# Mutations in a minibinder designed against a Methyloversatilis LacI protein

The target was a LacI regulatory protein from Methyloversatilis, or possibly one domain of it. Its site combined helical residues with loops bearing aromatic, polar and basic side chains. All structures and changes in binding described here were computed, and none was measured.

Target sequence: MTPEARALFDRALGEHGAVEVARRLGYRNHTIVSLIAAGKYQANTDRFGAKVLAAFGVVRCPHLGGEIPRADCAGHALRSVPTSSPEKLRHWVACQACPHKPAAPAKESA

Starting binder sequence: SMFYEVDLYDAETNDGVMVEVETDELTPEEVGRLALAFLRAQGKKRPKVDVFYTEDGEDTYQEFSDDN

A model of the two together, with the target as the first chain:
């Protein structure tokens, strides 16, 4: 697992404990989480690290003025142009110029 | 009864699935060997299984592969 994923994992353990971290990663029991935390799991942790980044990764949102989950950032930035409210439109416009805008599977228009 | 989390994967591709097994009859070794046989039947190049469980209040796991 990457150093970024490990740092997020260690922080999440301190904030929530192993049971809650396991639940957020999609495990029904905390066994794998406890073993990795203790350094007792010797196999590849890249799949685990990817789950950690997805579940606990955050980014500073300049429009909202705070940290938001990376999944929420992607939901705001990568959606089609919202027509349902002026606030959603202002947020979407801000995201198009944001240095944190996540990569999309398709190229954004210039 | 015992509750196992079983990670079935191909170490060649690192693709896999985690499944849950609850049983009052099967040991971790029996579960691991059955899961490994399943991966072999699917034609996985480097099949591996990790069986996670708690025994006497201690979290542990056993690894199963073509090397054991």
């Amino acid at each position: 697992m990457t150093p970024e994923a490990r740092a997020l994992f260690d922080r999440a353990l301190g904030e929530h404990g192993a049971v809650e971290v396991a639940r957020r990663l999609g495990y029904r029991n905390h066994t794998i989480v406890s073993l990795i935390a203790a350094g007792k799991y010797q196999a590849n942790t890249d799949r685990f690290g990817a789950k950690v980044l997805a579940a606990f990764g955050v980014v500073r949102c300049p429009h909202l003025g705070g940290e938001i989950p990376r999944a929420d950032c992607a939901g705001h930035a990568l959606r089609s142009v919202p027509t349902s409210s002026p606030e959603k439109l202002r947020h979407w416009v801000a995201c198009q110029a944001c240095p944190h805008k996540p990569a999309a599977p398709a190229k954004e228009s210039a | 009864s015992m509750f196992y989390e079983v990670d079935l994967y191909d170490a060649e591709t690192n693709d896999g699935v985690m499944v849950e097994v609850e049983t009052d009859e099967l040991t971790p070794e029996e579960v691991g060997r059955l899961a490994l046989a399943f991966l072999r039947a699917q034609g996985k190049k480097r099949p591996k299984v990790d069986v996670f469980y708690t025994e006497d209040g201690e979290d542990t796991y056993q690894e199963f592969s073509d090397d054991n």

The 68-residue binder faced the site with four strands. Its Phe3, Glu5, Met18 and Glu20 met the target's Tyr27–Asn29 loop, while its Asp7, Tyr9 and Asn14 surrounded target Arg47. Binder Phe52 rested against target Thr31, Ile32, Leu35 and Tyr41. This design was the initial lead, and each candidate was built on and compared with the current lead.

## Strands 1 and 2 and the target loops

Candidate 1 combined Asn14Asp, Gly16Pro and Glu20Asp on strand 2 and was predicted to destabilize the complex greatly. Binder Asn14 had hydrogen-bonded to target Arg47, Gly16 had grazed it, and Glu20 had formed a salt bridge with target Arg28. The mutant could not be placed reliably. Proline, lacking a backbone NH, may have disturbed the strand, but it was not tested alone.

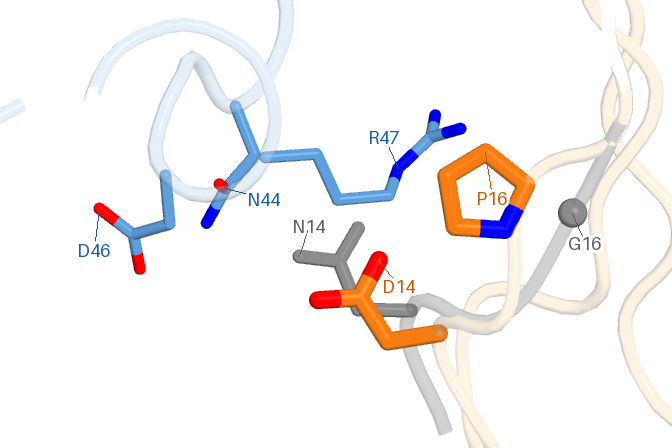
Asn14Asp and Gly16Pro overlaid on the earlier pose near target Asn44, Asp46 and Arg47, with old side chains gray, new ones orange and target residues blue. Only one of the repeated predictions is pictured each time, with dashes for its possible hydrogen bonds; the text counts only contacts that most of the models share.

In candidate 2, Phe3Tyr, Glu5Leu and Asn14Asp were predicted to be harmful. On strand 1, Tyr3 added contact with target Arg28, while Leu5 exchanged hydrogen bonds to the target's Arg28 and Asn29 backbone for packing against Tyr27 and Ile32. Binder Asp14 formed a salt bridge with target Arg47 but lay close to target Asp46. Charge repulsion and the lost hydrogen bonds may have outweighed the gains.

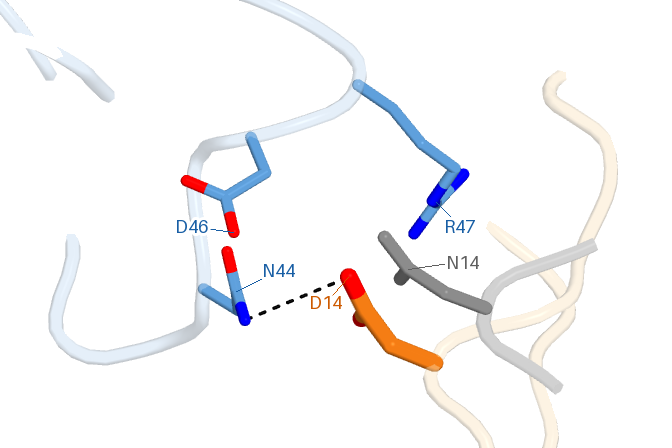
Asn14Asp beside target Asn44, Asp46 and Arg47.

Candidate 3 carried Asn14Arg alone, which was predicted to stabilize the complex. The pose shifted, and position 14 left target Arg47 to hydrogen-bond with the backbone of target Gln42, Ala43 and Asn44, the last through its own main chain. Binder Asp7 traded its salt bridge with target Arg47 for a hydrogen bond to target Tyr41. Arginine's reach and multiple donors probably suited the loop's carbonyls. This design became the current lead.

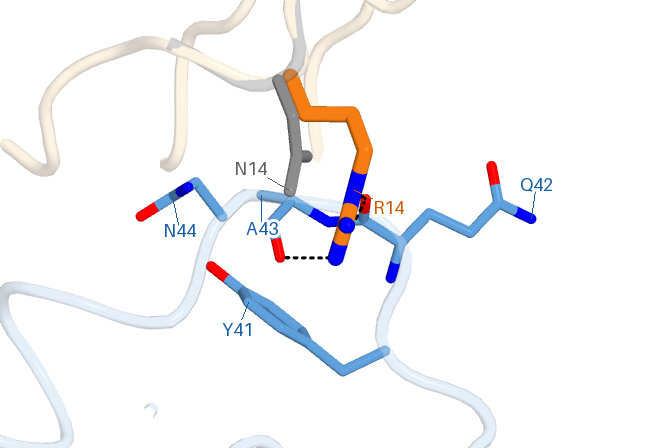
Asn14Arg near target Tyr41 to Asn44, with the old binder overlaid on the new pose.

## The sheet face and the target's helical patch

Glu5Tyr, Arg14Gln and Asp59Leu, in candidate 4, were predicted to be very harmful. No dependable binding mode emerged. All three original side chains had hydrogen-bonded to the target backbone: Glu5 at Arg28 and Asn29, Arg14 at Gln42 and Ala43, and Asp59, on strand 4, at His30. The mutations plausibly removed several polar anchors at once.

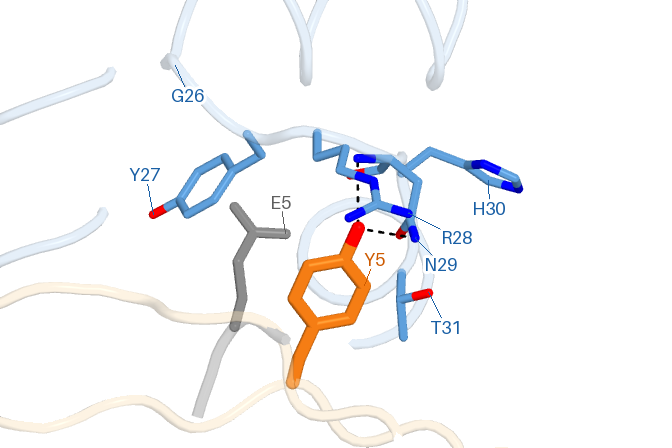
Glu5Tyr beside target Gly26 to Thr31.

Candidate 5 introduced Asp7Met, Lys48Gly and Phe52His and was predicted to destabilize the complex severely. Its position on the target was uncertain. Binder Asp7 had bonded to target Tyr41, Lys48 had only brushed target Gln42, and Phe52 had covered target Asn29, Thr31, Ile32 and Leu35. Histidine may have been too polar for that partly hydrophobic patch, although the lost acid or a flexible glycine in strand 3 could also have been responsible.

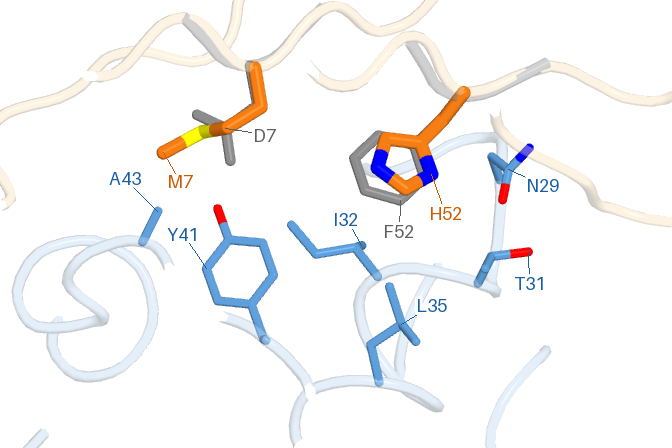
Phe52His and Asp7Met overlaid on the earlier pose near target Thr31, Ile32, Leu35 and Tyr41.

For candidate 6, with Arg14Met, Asp50Glu and Thr60Val, a large destabilization was predicted. Binder Met14 lay against target Asn44 and Arg47 without arginine's hydrogen bonds, and position 60 lost its backbone bond to target Asn29. The binder shifted, returning its Asp7 and Tyr9 to target Arg47. A new hydrogen bond from binder Glu50 to target Tyr41 apparently did not compensate.

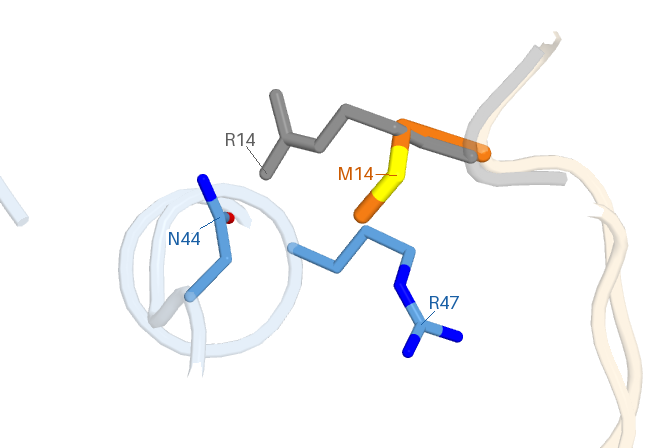
Arg14Met near target Asn44 and Arg47, with the old binder overlaid on the new pose.

Candidate 7, comprising Phe3Ser, Met18Lys and Phe52Thr, was predicted to be highly harmful. The replaced residues had packed against target Arg28, Tyr27 and the helical patch, respectively, and the mutant had no convincing placement. Smaller or charged side chains probably left too little nonpolar surface, though their individual effects were unresolved.

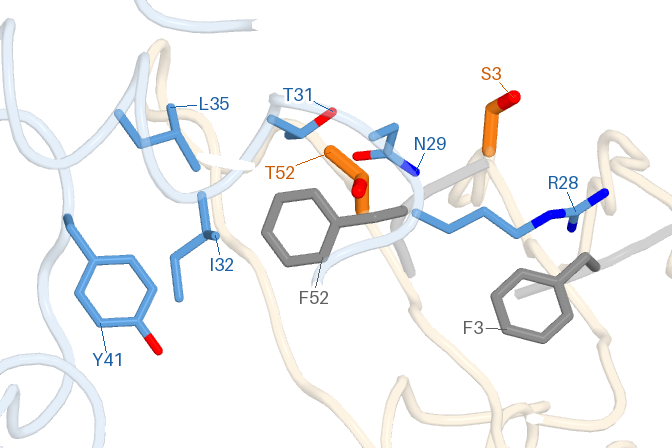
Phe52Thr and Phe3Ser with target Arg28, Asn29, Ile32, Leu35 and Tyr41.

Together, Arg14Met, Lys48Val and Thr60Ser in candidate 8 were predicted to destabilize the complex strongly. No reliable model of the interface resulted. Binder Lys48 had made little contact, and Thr60 had bonded to target Asn29 through its main chain, so loss of the Arg14 side chain seemed the likeliest cause.

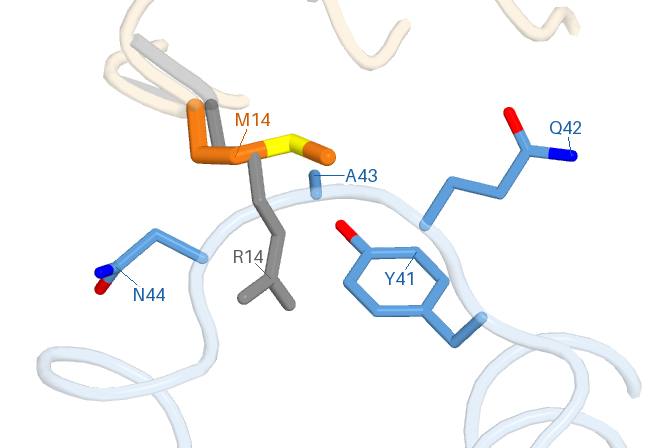
Arg14Met overlaid on the earlier pose near target Tyr41 to Asn44.

Candidate 9 contained Phe3Ser, Lys48Gln and Tyr61Phe and was predicted to be harmful. Binder Phe61 kept the tyrosine's contacts with target Thr31 and Leu35, and Gln48 made no lasting contact. Binder Ser3 hydrogen-bonded to target Arg28 instead of packing against it, perhaps a poor exchange for an aromatic ring.

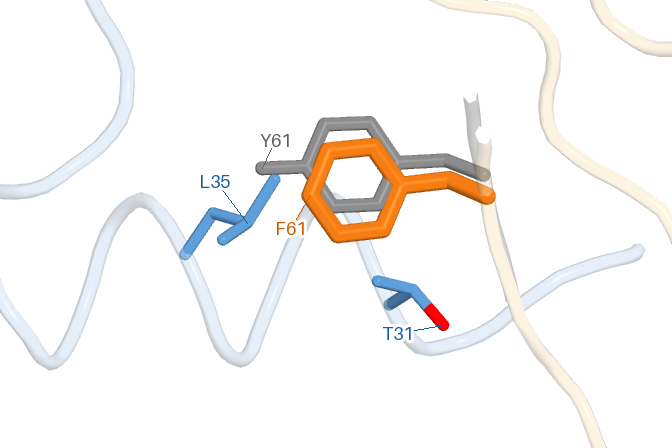
Tyr61Phe beside target Thr31 and Leu35.

## Target Tyr41 and the surrounding loops

In candidate 10, Tyr9Phe, Glu30Gln and Asp50Leu were predicted to be helpful. Binder Phe9 preserved packing against target Gln42 and Ala43, and binder position 30, in the helix, stayed out of the interface. On strand 3, Leu50 settled against target Tyr41, which aspartate had scarcely reached. Nonpolar contact with that ring was a plausible explanation, though it was not isolated. All three mutations were carried into the current lead.

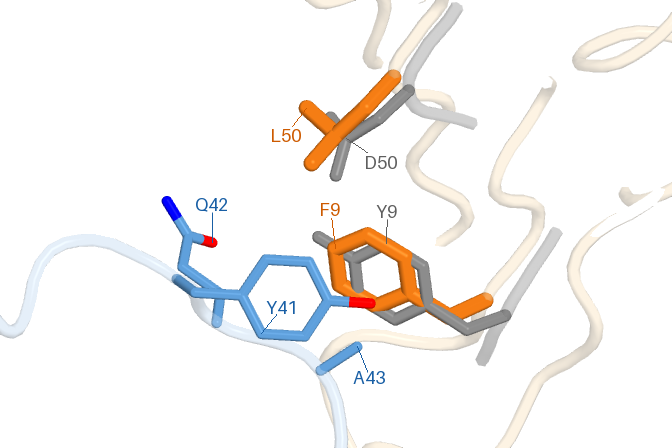
Tyr9Phe and Asp50Leu beside target Tyr41, Gln42 and Ala43.

Candidate 11 combined Asp7Glu, Phe9Tyr and Arg14Asp and was predicted to be very harmful. All three positions left the target's Tyr41–Asn44 loop for its Arg47 as the pose changed, and binder Leu50 lost target Tyr41. Salt bridges from binder Glu7 to target Arg47 and Lys51 seemed insufficient to replace the loop contacts.

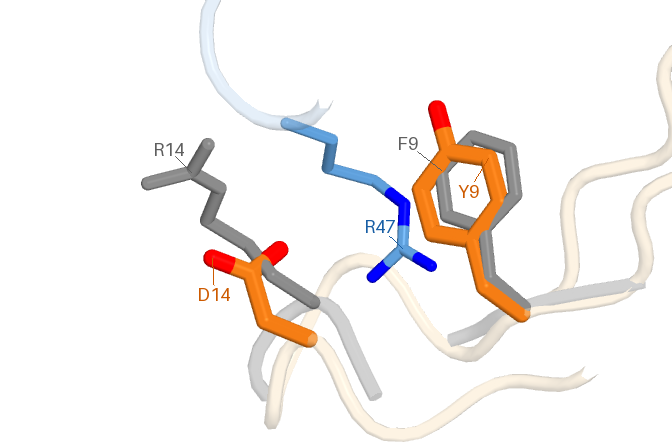
Arg14Asp and Phe9Tyr near target Arg47, with the old binder overlaid on the new pose.

Glu5Thr, Val17Lys and Lys48Tyr made up candidate 12, which was predicted to destabilize the complex. Binder Tyr48 kept lysine's hydrogen bond to target Gln42 and added packing, while position 17 lost a marginal contact with target Arg47. Binder Thr5 no longer engaged the target's Tyr27–Asn29 loop, suggesting that it was too short to stand in for glutamate.

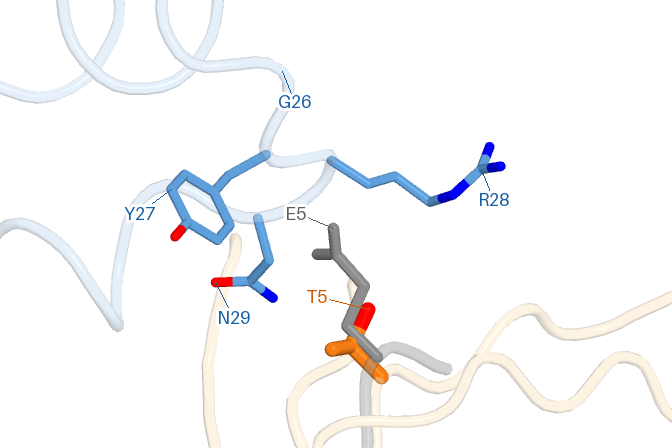
Glu5Thr beside target Gly26 to Asn29.

With Phe3Tyr, Arg14Tyr and Leu50Asn, candidate 13 was predicted to be severely harmful. Its binding mode was unresolved. The mutations altered the partners of target Arg28, the Gln42–Asn44 backbone and Tyr41, respectively. Tyrosine probably could not reproduce arginine's hydrogen bonds, and asparagine offered less nonpolar surface than leucine.

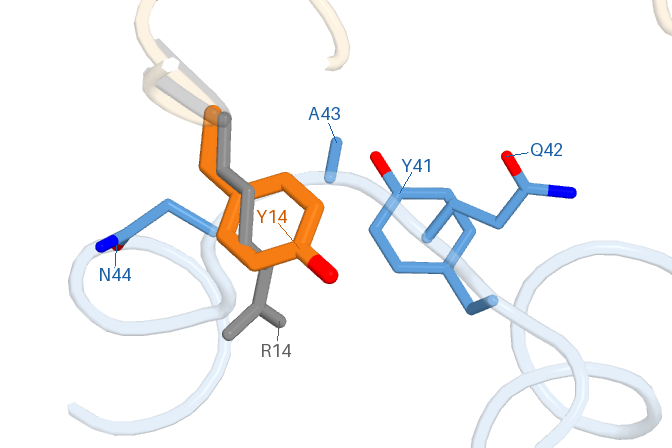
Arg14Tyr overlaid on the earlier pose near target Tyr41 to Asn44.

## Binder positions near target Ala43 and Arg47

Val17Phe alone, in candidate 14, was predicted to be harmless, leaving modelled binding about the same. Both side chains at this strand 2 position only skimmed target Arg47, so the added bulk apparently found little to engage. The current lead was retained.

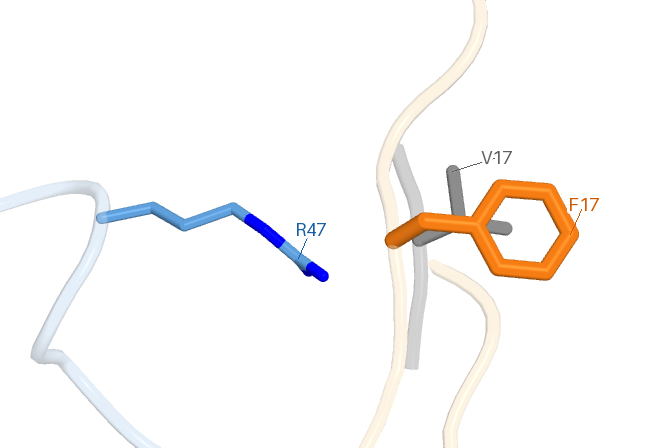
Val17Phe beside target Arg47.

Candidate 15 brought together Asp7Glu, Val17Phe and Phe64Ile and was predicted to stabilize the complex. Binder Glu7 kept the hydrogen bond and packing with target Tyr41 and also reached target Ala43. Elsewhere, binder Phe52 gained contact with target Tyr41, and binder Glu63 bonded to target Gln42. The binder's Phe17 remained peripheral and its position 64 made no persistent contact, which pointed to the longer acid without proving its role. Unlike in candidate 11, Glu7 was accompanied by Arg14. The design became the current lead with all three mutations.

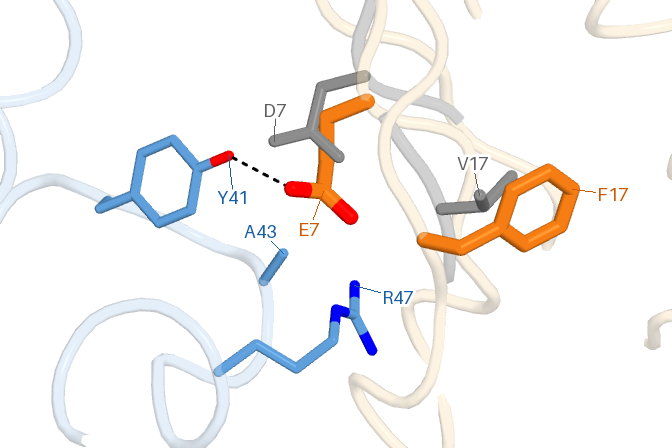
Asp7Glu and Val17Phe with target Tyr41, Ala43 and Arg47.

In candidate 16, the single mutation Glu7Ile was predicted to destabilize the complex greatly. Isoleucine still touched target Tyr41 but lost the hydrogen bond to it and the contact with target Ala43. The pose moved, and binder Glu5 lost its contacts with target Tyr27 and Arg28. The carboxylate at position 7 thus appeared to help align the sheet, which packing alone did not achieve.

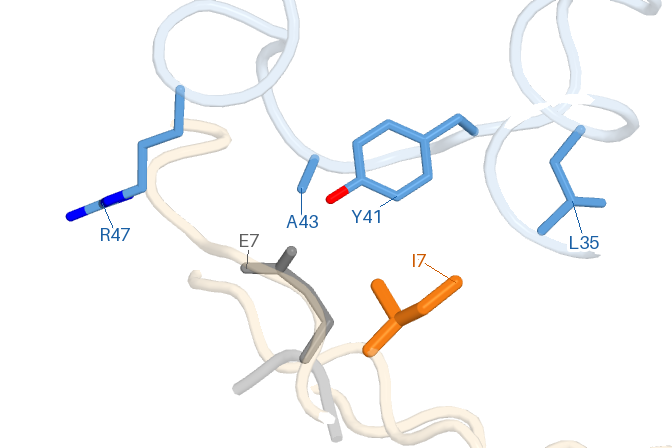
Glu7Ile among target Leu35, Tyr41, Ala43 and Arg47.

Candidate 17, bearing Glu7Phe, Phe9Glu and Arg14His, was predicted to be highly harmful. All three original residues had held the target's Tyr41–Asn44 loop, and no trustworthy pose was found without them. Phenylalanine lacked the hydrogen-bond acceptor, glutamate put charge at a packing position, and histidine lacked arginine's reach; any of these could have contributed.

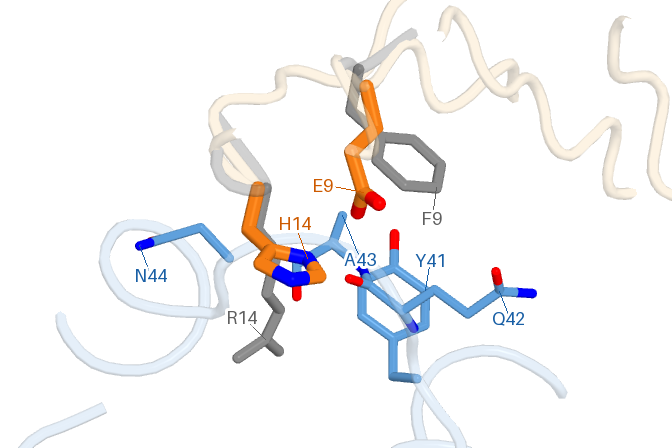
Arg14His and Phe9Glu overlaid on the earlier pose near target Tyr41 to Asn44.

## The interface as a whole

Candidate 15 was the best design overall, with a confidently modelled interface and far better predicted binding than the start. It carried Asp7Glu, Tyr9Phe, Asn14Arg, Val17Phe, Glu30Gln, Asp50Leu and Phe64Ile.

Final binder sequence: SMFYEVELFDAETRDGFMVEVETDELTPEQVGRLALAFLRAQGKKRPKVLVFYTEDGEDTYQEISDDN

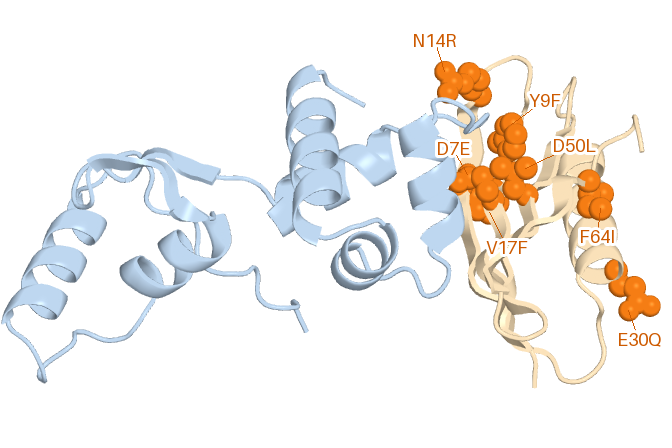
The final complex, with the target pale blue, the binder pale orange and side chains differing from the start as orange spheres.

The predictions favored a binder with polar anchors on both target loops. Single mutations supported arginine at position 14, bonding to the target's Gln42–Asn44 backbone, and an acid at position 7, bonding to target Tyr41. Combined mutations suggested glutamate at position 5 for the target's Arg28–Asn29 backbone and, less firmly, aspartate at 59 for target His30.

Nonpolar packing was also favored, again on evidence from combined mutations: binder Phe52 on the helical patch, Leu50 against target Tyr41, Phe9 against target Gln42 and Ala43, Phe3 against target Arg28, and Met18 against target Tyr27. The predictions argued against replacing the polar anchors with hydrophobic residues, making the packing residues small or polar, and giving up loop contacts for salt bridges to target Arg47.